A histidine on a strand of the target, a bacterial N-acetyltransferase, lay where both chains of the starting antibody Fv met its surface. All structures and outcomes reported here were predicted computationally, and none was verified by measurement.

Target sequence: MIRNEAAGRFELRLDDGHVAFADYRLRDGKVLFPHTVVPPHHEGQGIGSAIAKASLDWARDEGLQVVPACSFYATYMKRHPEFHDLLDADHRERLGL

Starting Fv, numbered sequentially along each chain: VH: QVQLQESGPGLVKPSETLSLTCTVSGFSVSDDNWHWVRQAPGKGLEWLGVILVVGLEFYNTPFTSRLTISVDTSKNQFSLKLSSVTAADTAVYYCARQKQNALDHWGQGTLVTVSS VL: EIVLTQSPDFQSVTPKEKVTITCRASQSVRSFLHWYQQKPDQSPKLLIKHASTLESGIPSRFSGSGSGTDFTLTINSLEAEDAATYYCQQSEDFISTFGQGTKLEIK

Structure prediction before any mutation:
């Protein structure tokens, strides 16, 4: 798992040389996650969840609030209470948390 | 699987507000990003806006002052309101779901005519 | 605003021929470019996502390529049922846009 700072994304190189990734954008003490891409033949193997966990752990370590701007991150965060404190109050309410 | 159905009046008078509802079945409206797209007769697709799962809204620039997208979780619906309509707003209106950045499910579309 | 320009606007084609449609973006959209098919009186249908990923249930004669600003949709052996209007869409920006469309008719 690497954070490609120049490209603004977290990357995981897969066994066949394909790359799964999640984009991020930094704004005013927040990180937005607008795109998550897993190659189709690698779906269902927990790759997206591994990227989400690593990126959210990084966001916590950096003191950033998180905006899950795609449904994958929103669903992941709903299911993982350890990351709920990274959401602002309005977004927590919208997610039913 | 996910199904989307637009509903609302087919005829709206100029200067009034166009209101449409998209009913979502097979999935929770609170779990995805939801889009509205329209198509004037004989013309191409025009993207109108999106409401994100966290409630953030983005609108196509010409519509920023007239367009509101909202969600009703109790009815599993999302809606469009377009104020101060003119004949130029006559179009087929589509609702759509975003999955992995693309619009993978679309409603059937509903024609709205703006006429006196 | 990211403008998508398709070429050609219209093409009359013979069955079994190869058809190429292009989409050019006014700035890079990386791989966040998608293709839709719309038949008369029908809703748009997703064909290809992320420039080159074929959507489930779409015939393998459809393919997509490109990245950045230049993208291509190819129909490798055209069938009569492929007569439709084709649109590209970018989702790199939260404010999405569509190309103007390319209409294919059968000779």
């Amino acid at each position: 798992m690497i954070r490609n700072e120049a490209a603004g994304r977290f990357e995981l190189r897969l066994d066949d040389g394909h790359v799964a990734f999640a984009d991020y954008r930094l704004r005013d003490g927040k990180v937005l996650f607008p795109h998550t891409v897993v190659p189709p033949h690698h779906e269902g193997q927990g790759i997206g969840s591994a990227i989400a966990k690593a990126s959210l752990d990084w966001a916590r370590d950096e003191g950033l609030q998180v905006v899950p701007a795609c449904s994958f991150y929103a669903t992941y965060m709903k299911r993982h209470p350890e990351f709920h404190d990274l959401l602002d109050a309005d977004h927590r309410e919208r997610l039913g948390l | 699987q996910v199904q989307l159905q637009e509903s609302g009046p087919g005829l709206v008078k100029p200067s009034e507000t166009l209101s449409l509802t998209c009913t979502v079945s097979g999935f929770s409206v609170s779990d995805d990003n939801w889009h509205w797209v329209r198509q004037a007769p004989g013309k191409g697709l025009e993207w109108l806006g999106v409401i994100l799962v966290v409630g953030l809204e983005f609108y196509n620039t010409p519509f920023t002052s007239r367009l509101t997208i909202s969600v009703d979780t109790s009815k599993n619906q999302f809606s469009l309101k377009l104020s101060s309509v003119t004949a130029a707003d006559t179009a087929v209106y589509y609702c759509a779901r975003q999955k992995q950045n693309a619009l993978d499910h679309w409603g059937q579309g509903t024609l709205v005519t703006v006429s006196s | 605003e990211i403008v998508l320009t398709q070429s050609p606007d219209f093409q009359s084609v013979t069955p079994k021929e190869k058809v190429t449609i292009t989409c050019r973006a006014s700035q890079s959209v990386r791989s966040f470019l998608h293709w839709y098919q719309q038949k008369p009186d029908q809703s748009p249908k997703l064909l290809i996502k992320h420039a080159s990923t074929l959507e489930s249930g779409i015939p393998s004669r459809f393919s997509g390529s490109g990245s950045g600003t230049d993208f291509t949709l190819t129909i490798n052996s055209l069938e009569a049922e492929d007569a439709a209007t084709y649109y590209c869409q970018q989702s790199e920006d939260f404010i999405s846009t569509f190309g103007q469309g390319t209409k294919l008719e059968i000779k």

That histidine, target H35, touched heavy-chain N101 and light-chain F32 and S91. Heavy-chain CDR-H2 covered a nonpolar patch including target P68, A69, A74 and L95, and salt bridges engaged target D23, R25 and K78.

## Design 1: light-chain S31Q

Light-chain S31, in CDR-L1, had no stable target contact. Under S31Q, predicted affinity moved upward, and the edit was kept. The glutamine packed against target F21, probably because its longer side chain spanned a gap that serine could not.

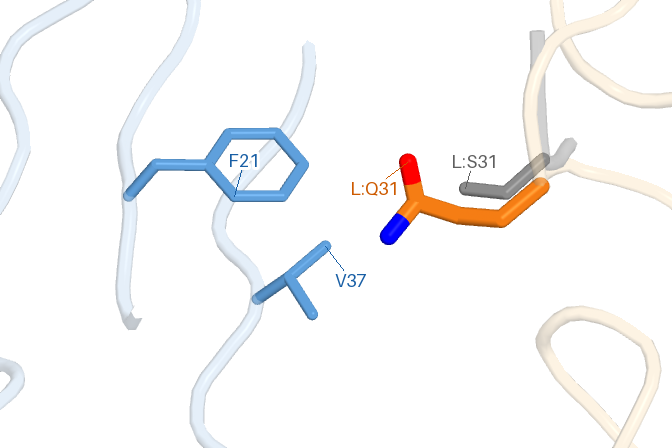
Light-chain S31Q, with the old side chain gray, the new one orange, and target F21 and V37 blue. Each close-up shows one of several predicted models, with close polar atoms joined by dashes; the description keeps to bonds found in a majority of the models.

## Design 2: light-chain R30Y

Light-chain R30, in CDR-L1, formed a salt bridge with target D23 and lay near the like-charged target R9. The R30Y variant's predicted affinity sank far below that of the best design so far, and arginine stayed. The complex could not be modelled reliably. Losing the salt bridge presumably outweighed any relief of repulsion.

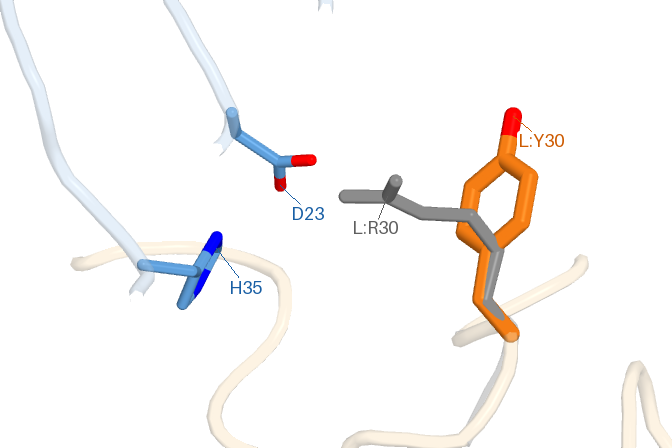
Light-chain R30Y, laid onto the earlier design's pose, with target D23 and H35.

## Design 3: light-chain F94A

Light-chain F94, in CDR-L3, rested on target P34 and A69. Here F94A lowered predicted binding and was dropped. Alanine made no lasting contact, apparently being too short to reach this nonpolar surface.

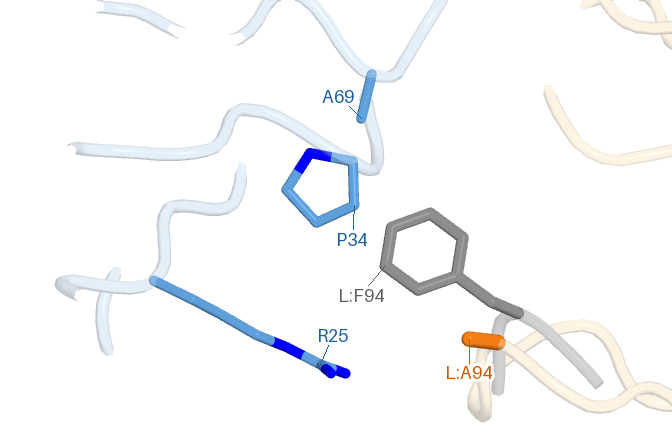
Light-chain F94A with target R25, P34 and A69.

## Design 4: light-chain F32S

Light-chain F32, in CDR-L1, lay against target F21, H35 and V37. Under F32S, computed affinity moved sharply downward, so phenylalanine remained. No dependable pose emerged. A small polar side chain probably could not replace a ring covering this broad, partly aromatic surface.

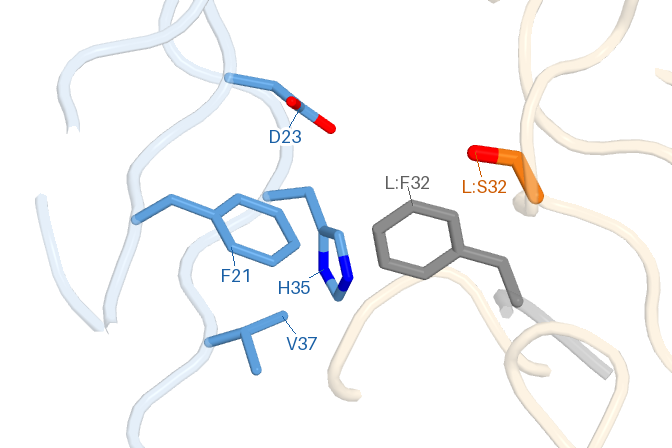
Light-chain F32S with target F21, D23, H35 and V37.

## Design 5: heavy-chain S30Q

Heavy-chain S30, in CDR-H1, hydrogen-bonded through its backbone to target K78. The S30Q variant's predicted affinity stayed about level with that of the best design so far, and the edit was not adopted. Glutamine kept the bond, as expected of a contact that needs no particular side chain.

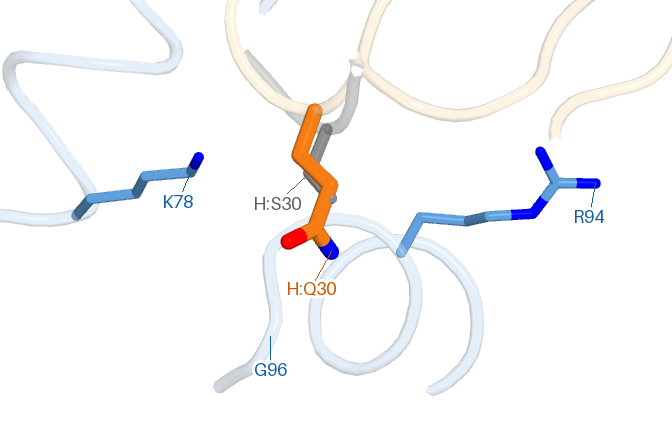
Heavy-chain S30Q with target K78, R94 and G96.

## Design 6: heavy-chain V53F

Heavy-chain V53, in CDR-H2, packed against target A74. Here V53F greatly lowered modelled binding and was discarded. The Fv could not be placed with confidence, possibly because the ring exceeded the space beside the target helix.

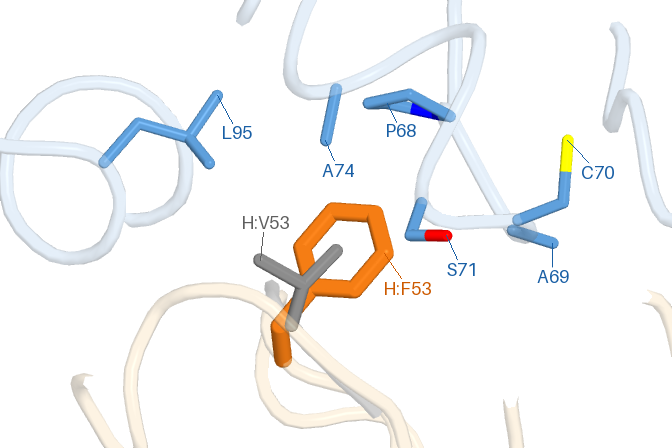
Heavy-chain V53F with target P68, S71, A74 and L95.

## Design 7: heavy-chain N33V

Heavy-chain N33, in CDR-H1, hydrogen-bonded to the backbone of target A69. Under N33V, predicted affinity moved downward, and asparagine was retained. Valine only grazed target A69 and S71, and its inability to make the bond was the likely cost. Heavy-chain S30 also lost target K78 and light-chain F94 lost target A69, although heavy-chain V54 gained a backbone bond to target R94.

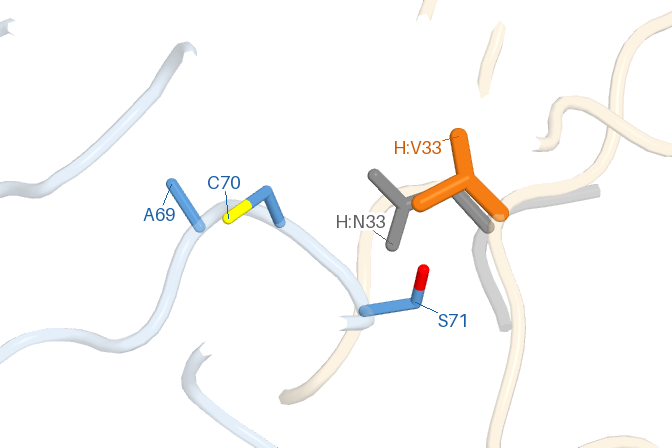
Heavy-chain N33V with target A69, C70 and S71.

## Design 8: heavy-chain N101D

Heavy-chain N101, in CDR-H3, rested against target H35. The N101D variant's predicted affinity rose above that of the best design so far, and the edit was carried forward. Aspartate hydrogen-bonded to target H35, as did the backbone of light-chain E92. The carboxylate probably gave the histidine a stronger acceptor without adding bulk.

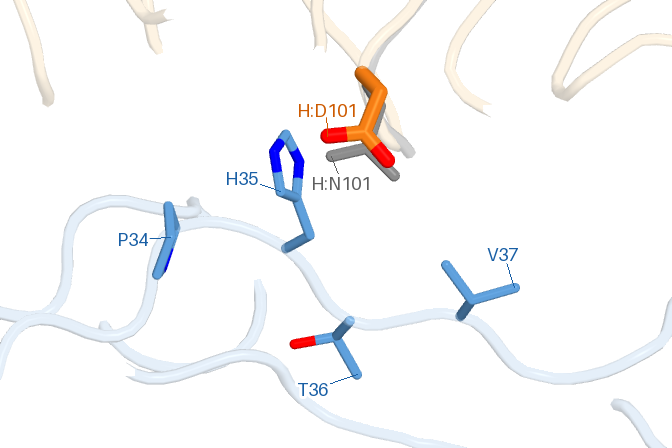
Heavy-chain N101D with target P34, H35, T36 and V37.

## Design 9: light-chain F94Y

Light-chain F94 now touched target L32, P34 and A69. Here F94Y lowered computed binding and was set aside. Tyrosine kept target P34 and A69 but lost L32, suggesting that its hydroxyl suited this nonpolar patch poorly.

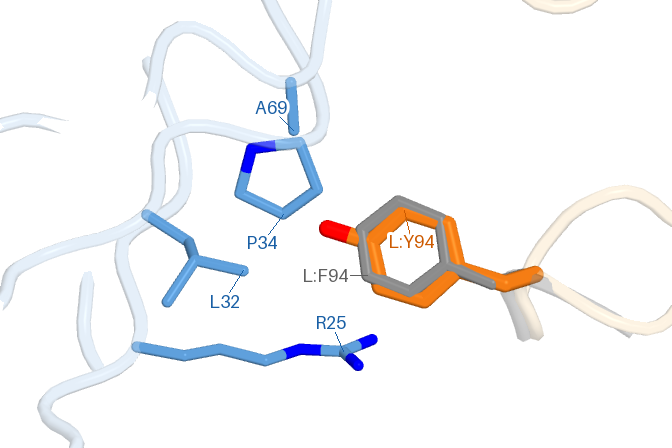
Light-chain F94Y with target R25, L32, P34 and A69.

## Design 10: heavy-chain V53W

Heavy-chain V53 now sat against target S71, A74 and L95. Under V53W, predicted affinity moved steeply downward, and valine stayed. Tryptophan hydrogen-bonded to the backbone of target P68 and touched target P68, A74, R94 and L95. However, heavy-chain L52 lost target A69 and heavy-chain V54 lost target L95, so the large ring seemed to gain its contacts by displacing its neighbours.

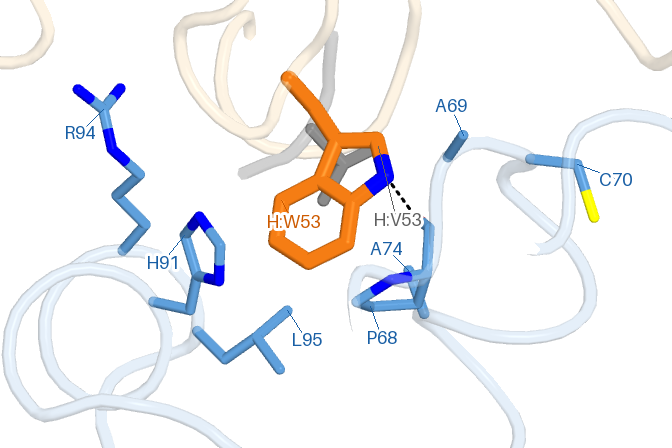
Heavy-chain V53W with target P68, A69, A74, R94 and L95.

## Design 11: heavy-chain N33R and V53A

Heavy-chain N33 bonded to the backbone of target A69, while heavy-chain V53 contacted target S71, A74 and L95. The double variant's predicted affinity sank far below that of the best design so far, and neither edit was kept. No reliable pose was obtained. Crowding by arginine, a lost hydrogen bond or reduced packing by alanine could each have contributed.

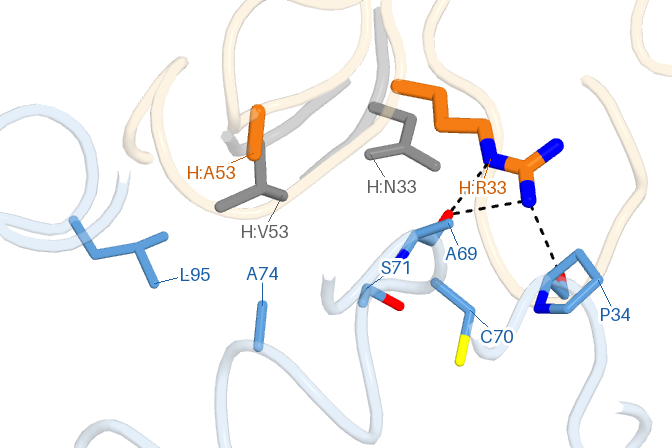
Heavy-chain N33R and V53A with target A69, S71, A74 and L95.

## Design 12: heavy-chain D32F and light-chain Q31S

Heavy-chain D32, in CDR-H1, hydrogen-bonded to target S71, and light-chain Q31 lay against target F21. Here the pair raised predicted binding, and both edits were carried forward. Phenylalanine merely brushed target S71, and the restored serine had no stable contact. Light-chain H50 gained packing against target V37, and light-chain R30 lay near target R25 instead of R9. These contacts did not clearly explain the gain, and neither edit could be credited alone.

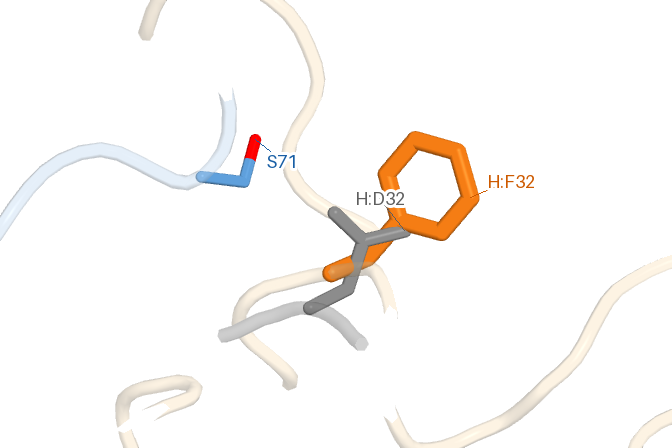
Heavy-chain D32F with target S71.

## Design 13: heavy-chain D101N

Heavy-chain D101 both packed against and hydrogen-bonded to target H35. Under D101N, modelled affinity moved downward, so aspartate remained. Asparagine kept only the packing, although light-chain S91 gained a backbone bond to the histidine. As in design 8, the carboxylate's hydrogen bond appeared to matter.

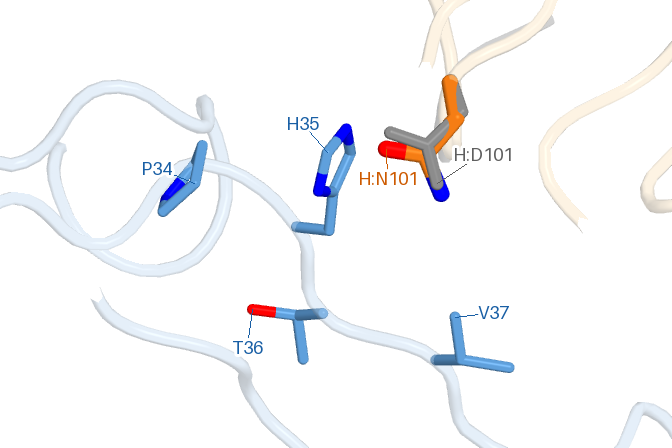
Heavy-chain D101N with target P34, H35, T36 and V37.

## Design 14: light-chain E92H

Light-chain E92, in CDR-L3, held target R25 through a salt bridge and a backbone hydrogen bond. The E92H variant's predicted affinity fell below that of the best design so far, and glutamate stayed. The new residue made backbone bonds to target R25 and H35, which apparently did not compensate for the lost charge pair.

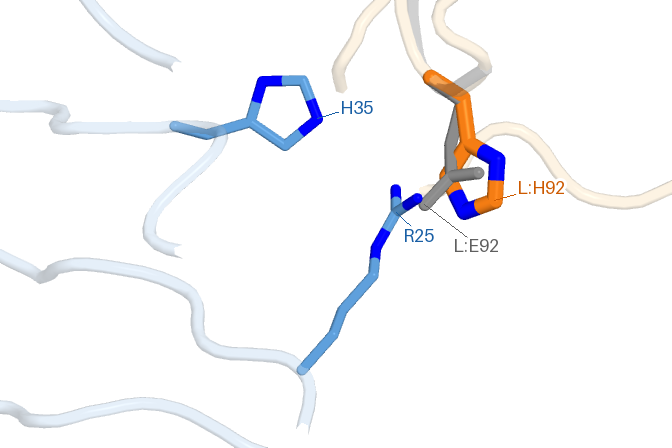
Light-chain E92H with target R25 and H35.

## Design 15: heavy-chain D101H

Heavy-chain D101 still engaged target H35 by packing and hydrogen bonding. Here D101H greatly lowered predicted binding and was dropped. The new histidine instead bonded to the backbone of target T36 and touched target V37, while light-chain F94 lost target L32 and light-chain R30 approached target R9. The larger ring probably could not occupy aspartate's place beside target H35.

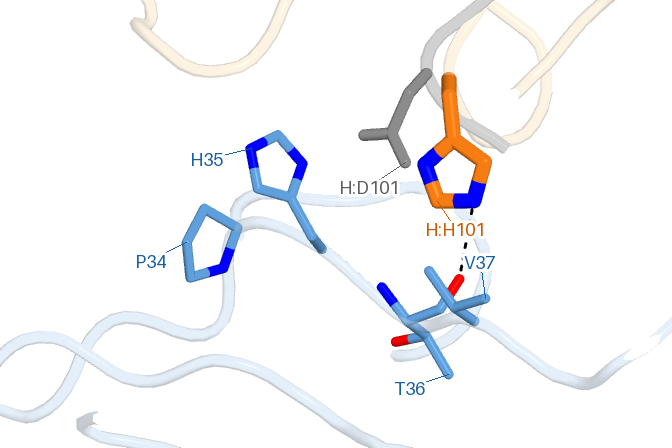
Heavy-chain D101H with target H35, T36 and V37.

## Design 16: heavy-chain V54Y and light-chain R30A

Heavy-chain V54, in CDR-H2, nestled against target P68, H91 and L95, and light-chain R30 paired with target D23 near R25. Under the two edits, computed affinity moved far downward, and both were discarded. The pose was too uncertain to interpret. Tyrosine's bulk, the missing salt bridge or both may have been responsible.

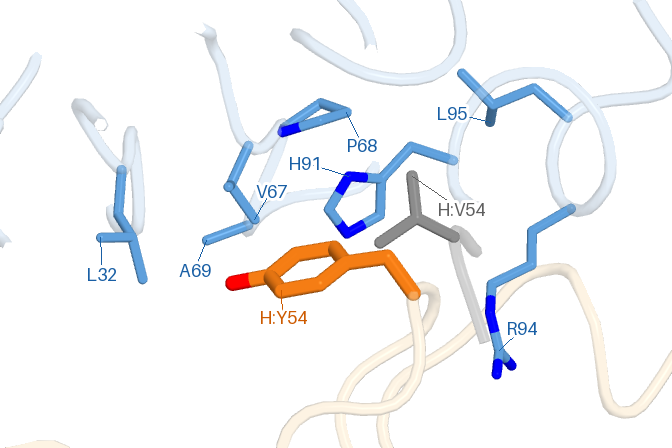
Heavy-chain V54Y with target P68, H91, R94 and L95.

## Design 17: heavy-chain L52I

Heavy-chain L52, in CDR-H2, rested on target A69. The L52I variant's predicted affinity sank far below that of the best design so far, and leucine was retained. Isoleucine still touched target A69, but heavy-chain F32 replaced heavy-chain V53 against target S71, light-chain F94 lost target L32, and light-chain R30 neared target R9. Branching closer to the backbone may have shifted the fit, although the contacts hardly explained so large a loss.

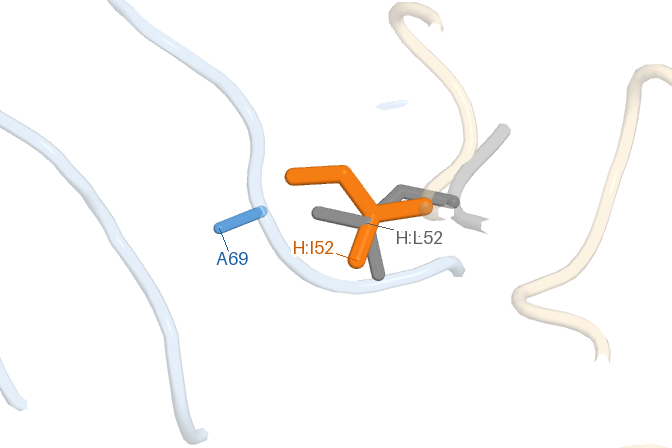
Heavy-chain L52I with target A69.

## The resulting Fv

Design 12 was the best overall: VH: QVQLQESGPGLVKPSETLSLTCTVSGFSVSDFNWHWVRQAPGKGLEWLGVILVVGLEFYNTPFTSRLTISVDTSKNQFSLKLSSVTAADTAVYYCARQKQDALDHWGQGTLVTVSS VL: EIVLTQSPDFQSVTPKEKVTITCRASQSVRSFLHWYQQKPDQSPKLLIKHASTLESGIPSRFSGSGSGTDFTLTINSLEAEDAATYYCQQSEDFISTFGQGTKLEIK

It differed from the start by heavy-chain D32F and N101D and was predicted to bind far better. Its interface, modelled with moderate confidence, also included a hydrogen bond from heavy-chain Q100 to target E43 and packing of light-chain T53 against target P40.

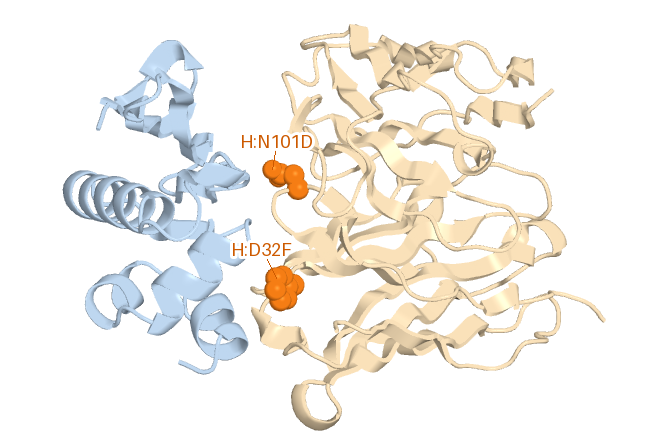
The whole final complex, with the target pale blue, the binder pale orange and side chains differing from the start as orange spheres.

Around target H35, the predictions favored aspartate at heavy-chain 101, over asparagine or histidine, and an aromatic ring at light-chain 32. They also favored complementary charges, with light-chain R30 facing target D23 and light-chain E92 facing target R25. Near target A69, they preferred a hydrogen-bonding asparagine at heavy-chain 33, leucine at heavy-chain 52 and phenylalanine at light-chain 94. Compact valines suited heavy-chain 53 and 54, although the evidence at 54, like that for heavy-chain F32, came only from paired edits. The predictions argued against large rings in CDR-H2, broken salt bridges, smaller replacements for the light-chain phenylalanines, and even an added hydroxyl or a shifted branch beside target A69.